# Design review: a minibinder for a Cro/CI family regulator

The target is a Cro/CI family transcriptional regulator, or possibly one domain of it.

Target sequence: MNEPITKAMAKKALGFSQDTQLASFFGTSKQAVGRWPEDDPLPDGRQWQARALRPDLFGDSRQLPANDEPATGAAA

The binder is a 94-residue minibinder that starts as: SEEEAEKLLKKAIKEGKKVKKYVIKKLKKLIKKYRRLFAKDPKYYMKGFRIVLRSKKKLKKAIEKGKSEEEVEEKIMDLKGALKAFIIVLKRDQ

Computed backbone of the complex, before any changes:
Amino acid sequence: MNEPITKAMAKKALGFSQDTQLASFFGTSKQAVGRWPEDDPLPDGRQWQARALRPDLFGDSRQLPANDEPATGAAA
Amino acid sequence: SEEEAEKLLKKAIKEGKKVKKYVIKKLKKLIKKYRRLFAKDPKYYMKGFRIVLRSKKKLKKAIEKGKSEEEVEEKIMDLKGALKAFIIVLKRDQ
């Protein structure tokens, strides 16, 4: 169902190699991110934040597809 | 210096108290505005709401325990980030 998101998984999904990039994504300090173990689940709020910000990458356990905005250009 | 650090800490605490007050006010408005989403999937949206409240509680504790300026600022950033994410979800699902 909901797989825990680890720090390593988040970096891989986002294409990040450095903690500073992940800190910018979450809007927190590099030092806070640096304290998170690579293989442990992120803090609960950060897992929710990641799914909220990028459901296309991290999945939304309640919604089947990760949605982009519909391309409804002609009629809209 | 210790004098500079203490001045920065007092400033961070003052900001932290303002942000906590703003977040509570905003959460009340969000619950009213997005009532249909909360009714449709209460477990999911209550989780987002609860995470923001948890971030607020952690900031409150950091202020009360006399934590460093750095830790108080970190909790402020965390709280703002959690609220932003919650708003993004509510707007997208509307």

The target's site is largely helical. Thr28, Ser29, Arg35 and Arg46 form a polar patch, while Gly45, Trp48, Ala52 and Leu53 offer a more hydrophobic surface, with a loop carrying Arg62 beyond it. The binder's helix 3 spans both patches, and its helix 2 meets Gly45, Trp48 and Arg62.

All structures and binding outcomes here are computer predictions, not measurements. Each variant is made from, and compared with, the best design so far, called the parent sequence.

## Helix 3 at the polar patch

The variant combining E74D and D78E ranks worse. The binder's shorter Asp74 keeps the salt bridge to target Arg35 and trades contact with Ala32 for a hydrogen bond to Ser29. The longer Glu78 loses both the hydrogen bond to target Thr28 and the salt bridge to Arg46. Since charge is conserved, reach probably matters, though neither edit is isolated.

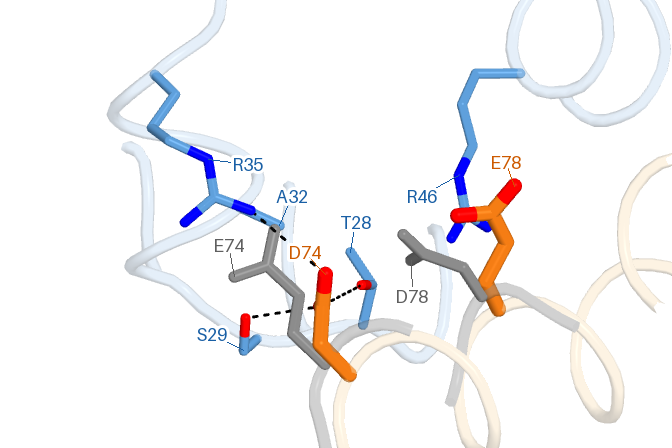
E74D and D78E near Thr28, Arg35 and Arg46, with old side chains in gray, new ones in orange and target residues in blue. Each close-up shows one of several predicted models, with close polar atoms joined by dashes; the text follows the consensus of the predictions, so the two can differ.

With M77F, the design ranks worse. The ring keeps methionine's contact with target Thr28 and adds Ser29, so lost contacts do not explain the result. A flexible side chain may suit this polar loop better.

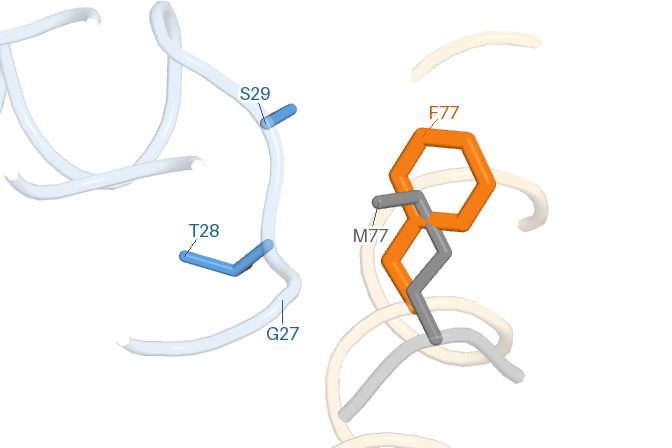
M77F beside target Gly27, Thr28 and Ser29.

D78P together with I88K ranks far worse. Proline only grazes target Thr28 and Arg46, the bonding partners of Asp78, and may also distort helix 3. Lys88 still lies against target Leu53, but puts a charge beside a hydrophobic side chain. Either edit could contribute.

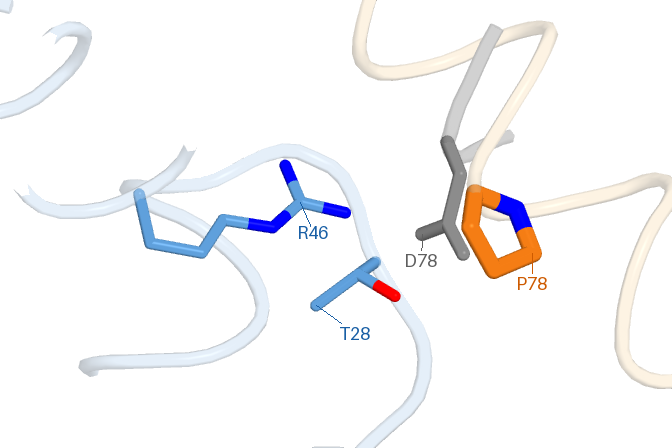
D78P with target Thr28 and Arg46.

## Helix 2 at the Arg62 loop

Y44D ranks far worse than the parent sequence. The binder's Tyr44 rests against target Arg62, and aspartate removes that broad surface. The variant cannot be placed reliably on the target, so it is only an inference that aspartate is too short to maintain the contact.

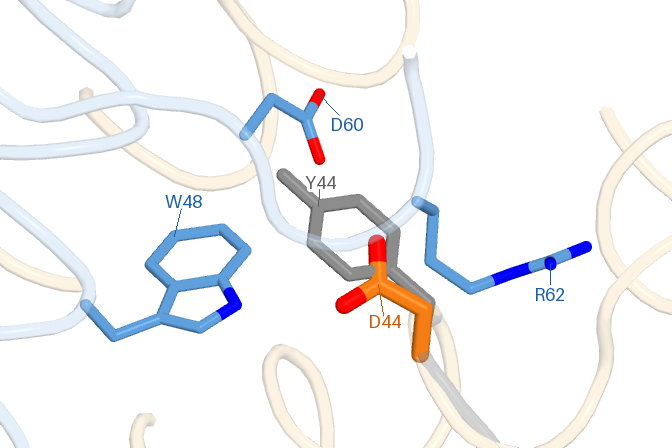
Y44D overlaid on the parent's pose, with target Trp48, Asp60 and Arg62.

## Along helix 3

The E74V variant ranks worse. Valine preserves contact with target Ala32 but cannot form the salt bridge to Arg35, suggesting that the charge at binder position 74 is useful.

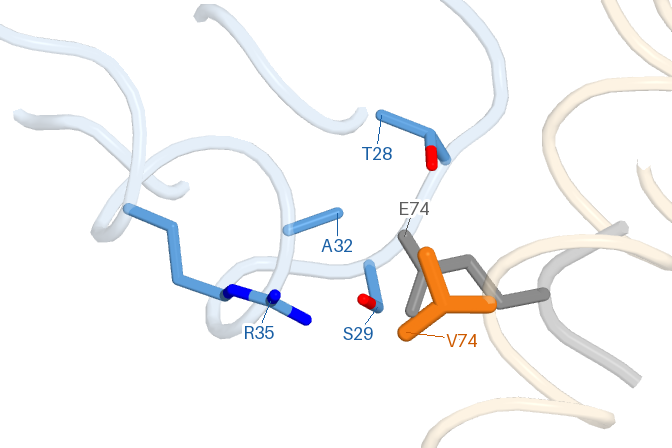
E74V near target Ala32 and Arg35.

Making A82Y and V89I together gives a design that ranks better, and both edits are carried forward. Ala82 has no consistent partner, whereas tyrosine reaches target Gly45, Arg46 and Gln49 and hydrogen-bonds to Arg46. Ile89 keeps valine's contact with target Ala52 and adds Trp48. The larger side chains plausibly fill unused space, but this variant cannot divide the credit.

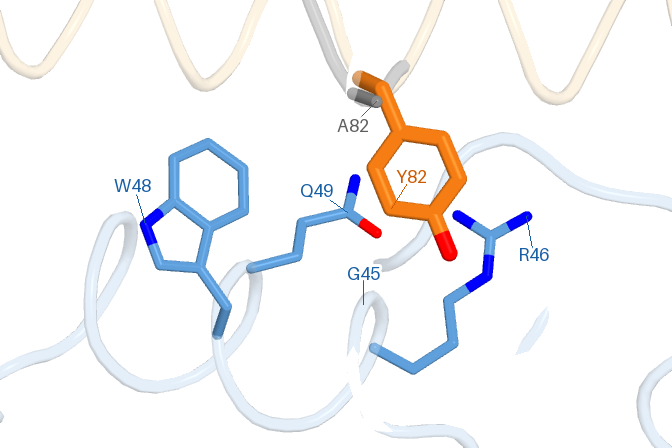
A82Y against target Gly45, Arg46, Trp48 and Gln49.

On this new parent sequence, Y82E ranks far worse. Glutamate forms a salt bridge with target Arg46 but gives up Gly45 and Gln49. Contacts shift elsewhere too, including the loss of a hydrogen bond from binder Tyr45 to target Arg62. A complementary charge apparently cannot replace the ring's coverage.

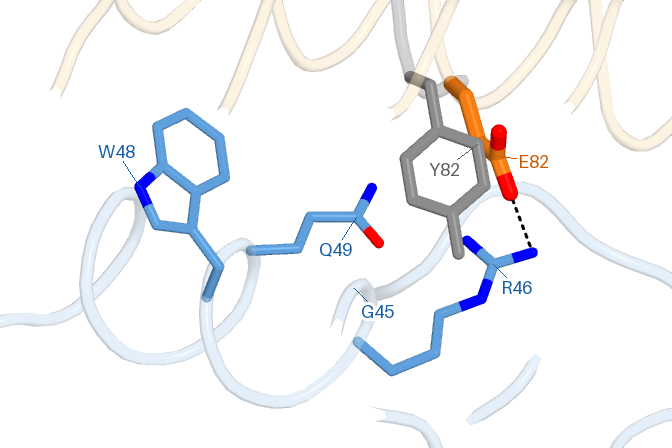
Y82E with target Gly45, Arg46 and Gln49.

V72I ranks better and joins the parent sequence. Neither valine nor isoleucine makes lasting contact with the target here, so the contacts offer no explanation. An effect on the binder's own packing or helix stability is possible.

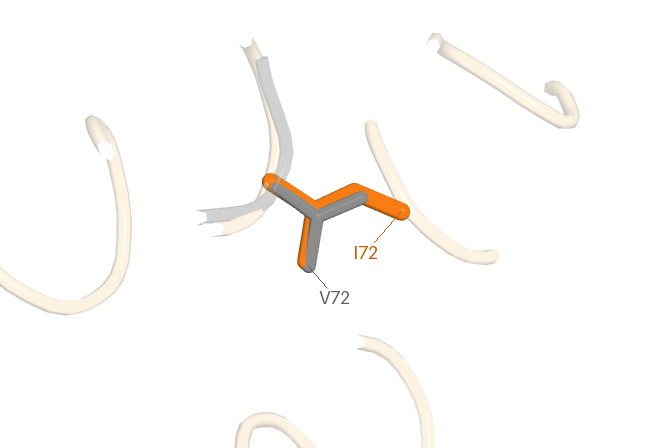
V72I, with the old binder overlaid on the new pose and no target residue near enough to draw.

With G81S the design ranks better, and this edit is also kept. Glycine only brushes target Phe26 and Gln49. Serine hydrogen-bonds to the Phe26 backbone and to Arg46 while sitting against Gly27, although binder Tyr82 loses contact with target Gln49. The small hydroxyl appears to satisfy polar groups where the two proteins come close.

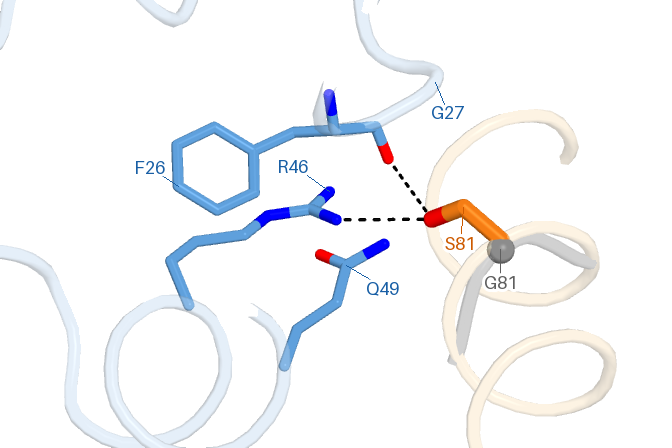
G81S among target Phe26, Gly27, Arg46 and Gln49.

## Around target Trp48

Y82F paired with I88T ranks about the same, and neither edit is retained. Phenylalanine covers target Gly45, Arg46 and Trp48 as tyrosine does, without the hydrogen bond to Arg46. Threonine preserves the contact with target Leu53. Unless the edits offset each other, the ring at binder position 82 seems to matter more than its hydroxyl.

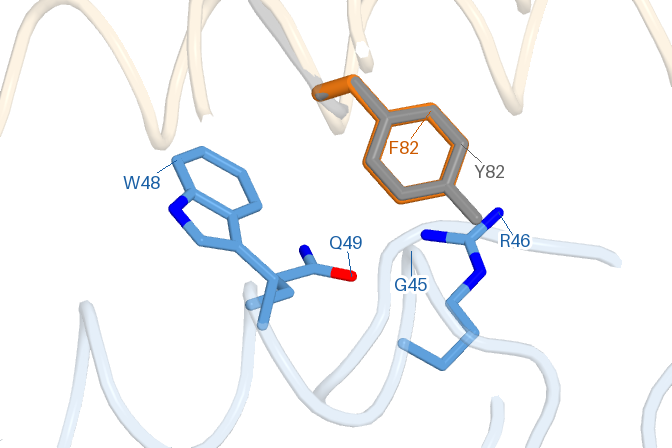
Y82F beside target Gly45, Arg46 and Trp48.

K47Y leaves the ranking essentially unchanged, so lysine stays. Tyrosine keeps the contact with target Trp48 and extends to Leu64, Glu69 and Pro70. These lie toward the target's C-terminus, which may be too flexible for added contact to improve predicted binding.

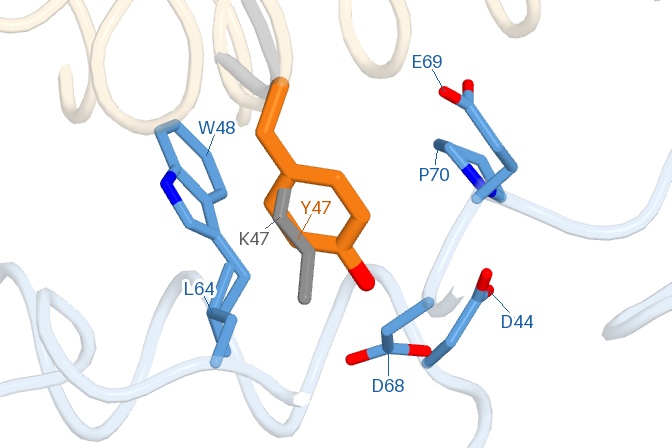
K47Y near target Trp48, Leu64, Glu69 and Pro70, with the old binder overlaid on the new pose.

The combination of S81M and Y82W ranks far worse. In the parent sequence, these neighbors fit against target Phe26, Gly27, Gly45 and Trp48, and both hydrogen-bond to Arg46. With both enlarged, no dependable binding arrangement emerges. Crowding is a reasonable guess, but it cannot be assigned to either edit.

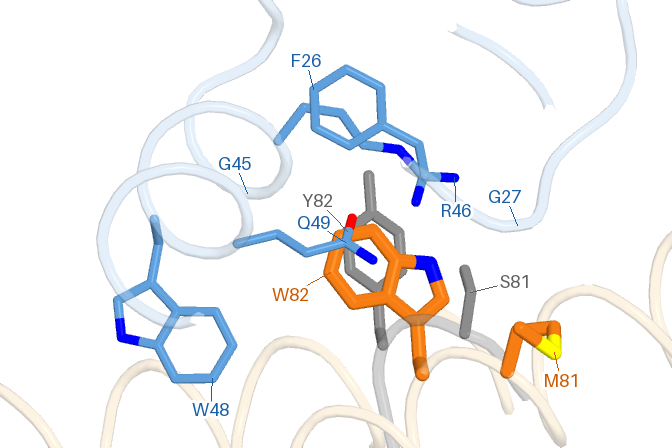
S81M and Y82W with target Phe26, Gly27, Arg46 and Trp48.

## Helices 2 and 3 at the Arg62 loop

D93N ranks level with the parent sequence and is not adopted. The salt bridge to target Arg62 becomes a hydrogen bond, while binder Arg92 gains contact with target Pro55 and binder Ile88 loses target Leu53. A neutral polar partner for Arg62 seems sufficient here.

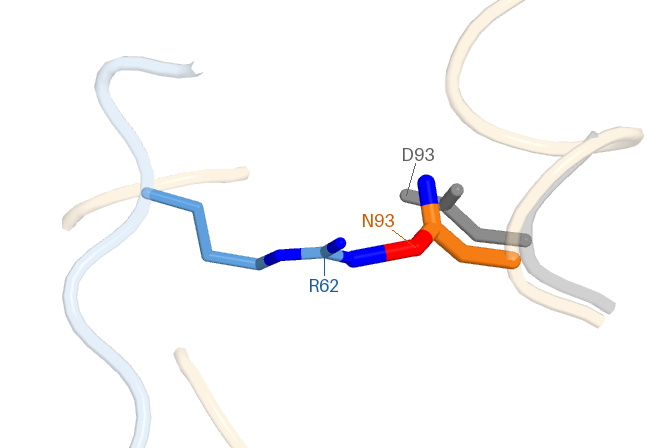
D93N next to target Arg62.

Together, D41Q and Y44E make little difference to the ranking, and the parent sequence stands. Asp41, in a binder loop, only skims target Arg62, whereas Gln41 lies against Leu64. Glu44 maintains tyrosine's contact with target Arg62 and adds hydrogen bonds to its backbone and to Ser61. Glutamate's extra length may explain the contrast with Y44D, but the accompanying edit and the different parent could also be responsible.

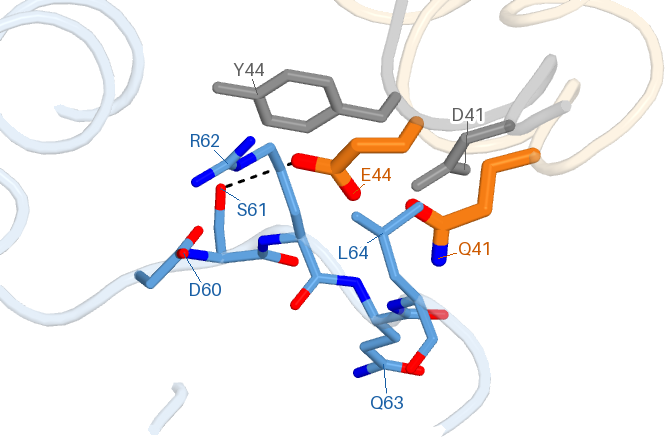
D41Q and Y44E along target Ser61, Arg62 and Leu64.

## The target helix from Asp44 to Ala52

The K47R variant ranks about the same and is set aside. Arginine stays against target Trp48 and adds a salt bridge to Asp44. Such a pair may gain little if water competes for both charges.

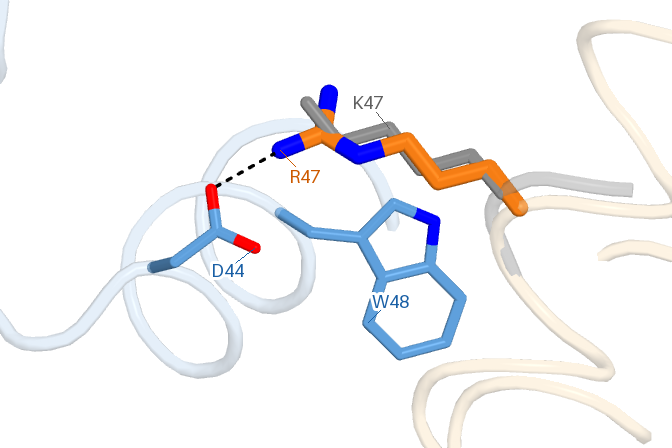
K47R with target Asp44 and Trp48.

R54Q has no clear effect on the ranking, so Arg54 remains. Glutamine loses the salt bridge from helix 2 to target Asp44 and finds no regular partner, while binder Glu74 loses a hydrogen bond to target Ser29. Both interactions appear dispensable.

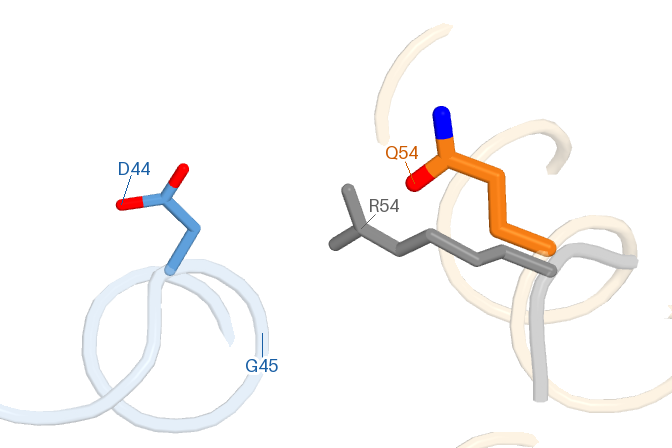
R54Q near target Asp44 and Gly45.

I89V, which restores the starting residue, ranks on a par with the parent sequence, and isoleucine stays. Either side chain contacts target Ala52. This suggests that A82Y supplies most of the gain from the earlier pair of edits.

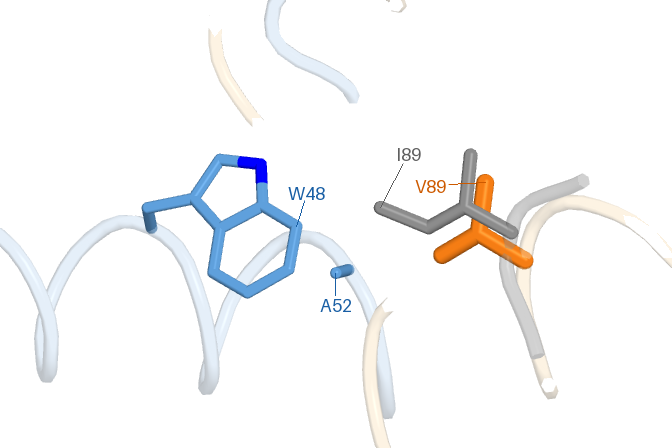
I89V beside target Trp48 and Ala52.

With R54H, the ranking holds steady and the edit is not kept. Histidine, like glutamine, gives up the salt bridge to target Asp44 without a replacement, further evidence that this pairing contributes little.

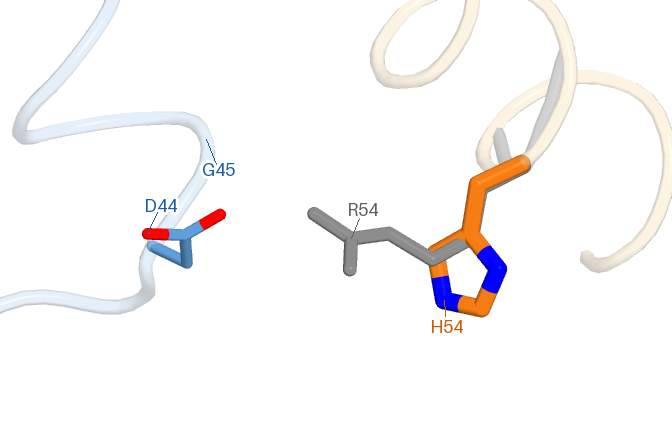
R54H near target Asp44 and Gly45.

## Between target Thr28 and Arg46

D78Y ranks far worse. Tyrosine lies against target Thr28 and Ala32 but loses aspartate's hydrogen bond to Thr28 and salt bridge to Arg46. Binder Ser81 also loses its bond to the target's Phe26 backbone, and binder Glu74 its contact with Ala32. The ring seems both to remove a well-placed charge and to disturb its neighbors.

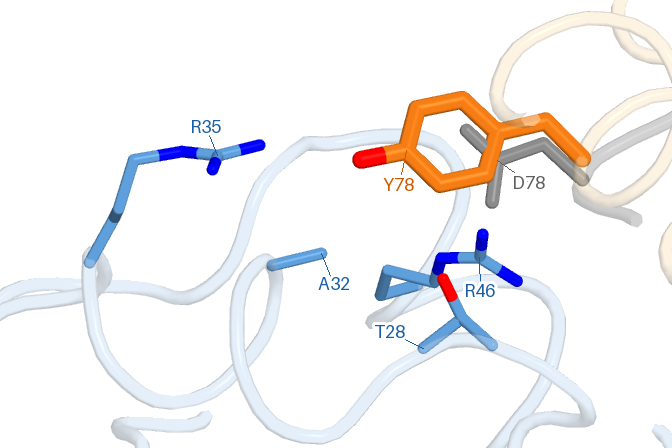
D78Y among target Thr28, Ala32, Arg35 and Arg46.

## The whole interface

The best design carries V72I, G81S, A82Y and V89I. It ranks far better than the starting design, and its interface is predicted with confidence.

Final sequence: SEEEAEKLLKKAIKEGKKVKKYVIKKLKKLIKKYRRLFAKDPKYYMKGFRIVLRSKKKLKKAIEKGKSEEEIEEKIMDLKSYLKAFIIILKRDQ

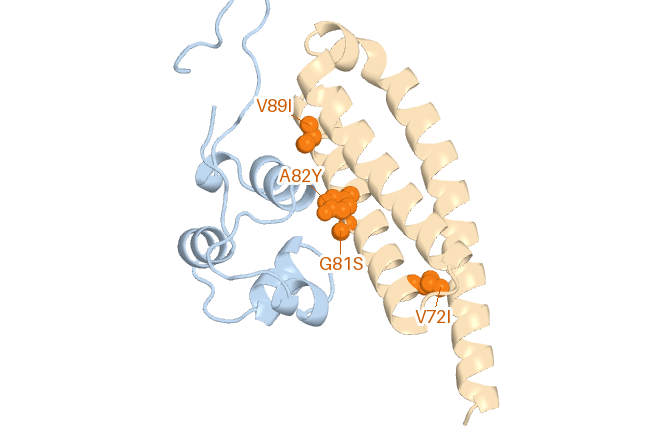
The final complex, with the target in pale blue, the binder in pale orange and side chains that differ from the start as orange spheres.

The predictions favor a binder whose helix 3 surrounds target Arg46 with a short acid at position 78, a small hydrogen-bonding residue at 81 and a tyrosine, or probably phenylalanine, at 82. Beside these, they prefer an acid at binder position 74 facing target Arg35, and methionine over phenylalanine at 77. Isoleucine is favored at 72, for reasons the interface does not reveal.

Binder Ile51, Ala85, Phe86, Ile88 and Ile89 cover the target's hydrophobic surface at Trp48, Ala52 and Leu53. Of these, only 88 and 89 are varied, and both seem to accept a smaller branched residue. Binder position 44 appears to need enough length to lie along target Arg62, while 47, 54 and 93 tolerate the replacements tried.

The predictions argue against replacing the binder's Asp78, exchanging the ring at 82 for an acid, enlarging 81 and 82 together, or shortening 44 to aspartate. Added contacts with target Asp44 or the target's C-terminal stretch bring no clear gain in predicted binding.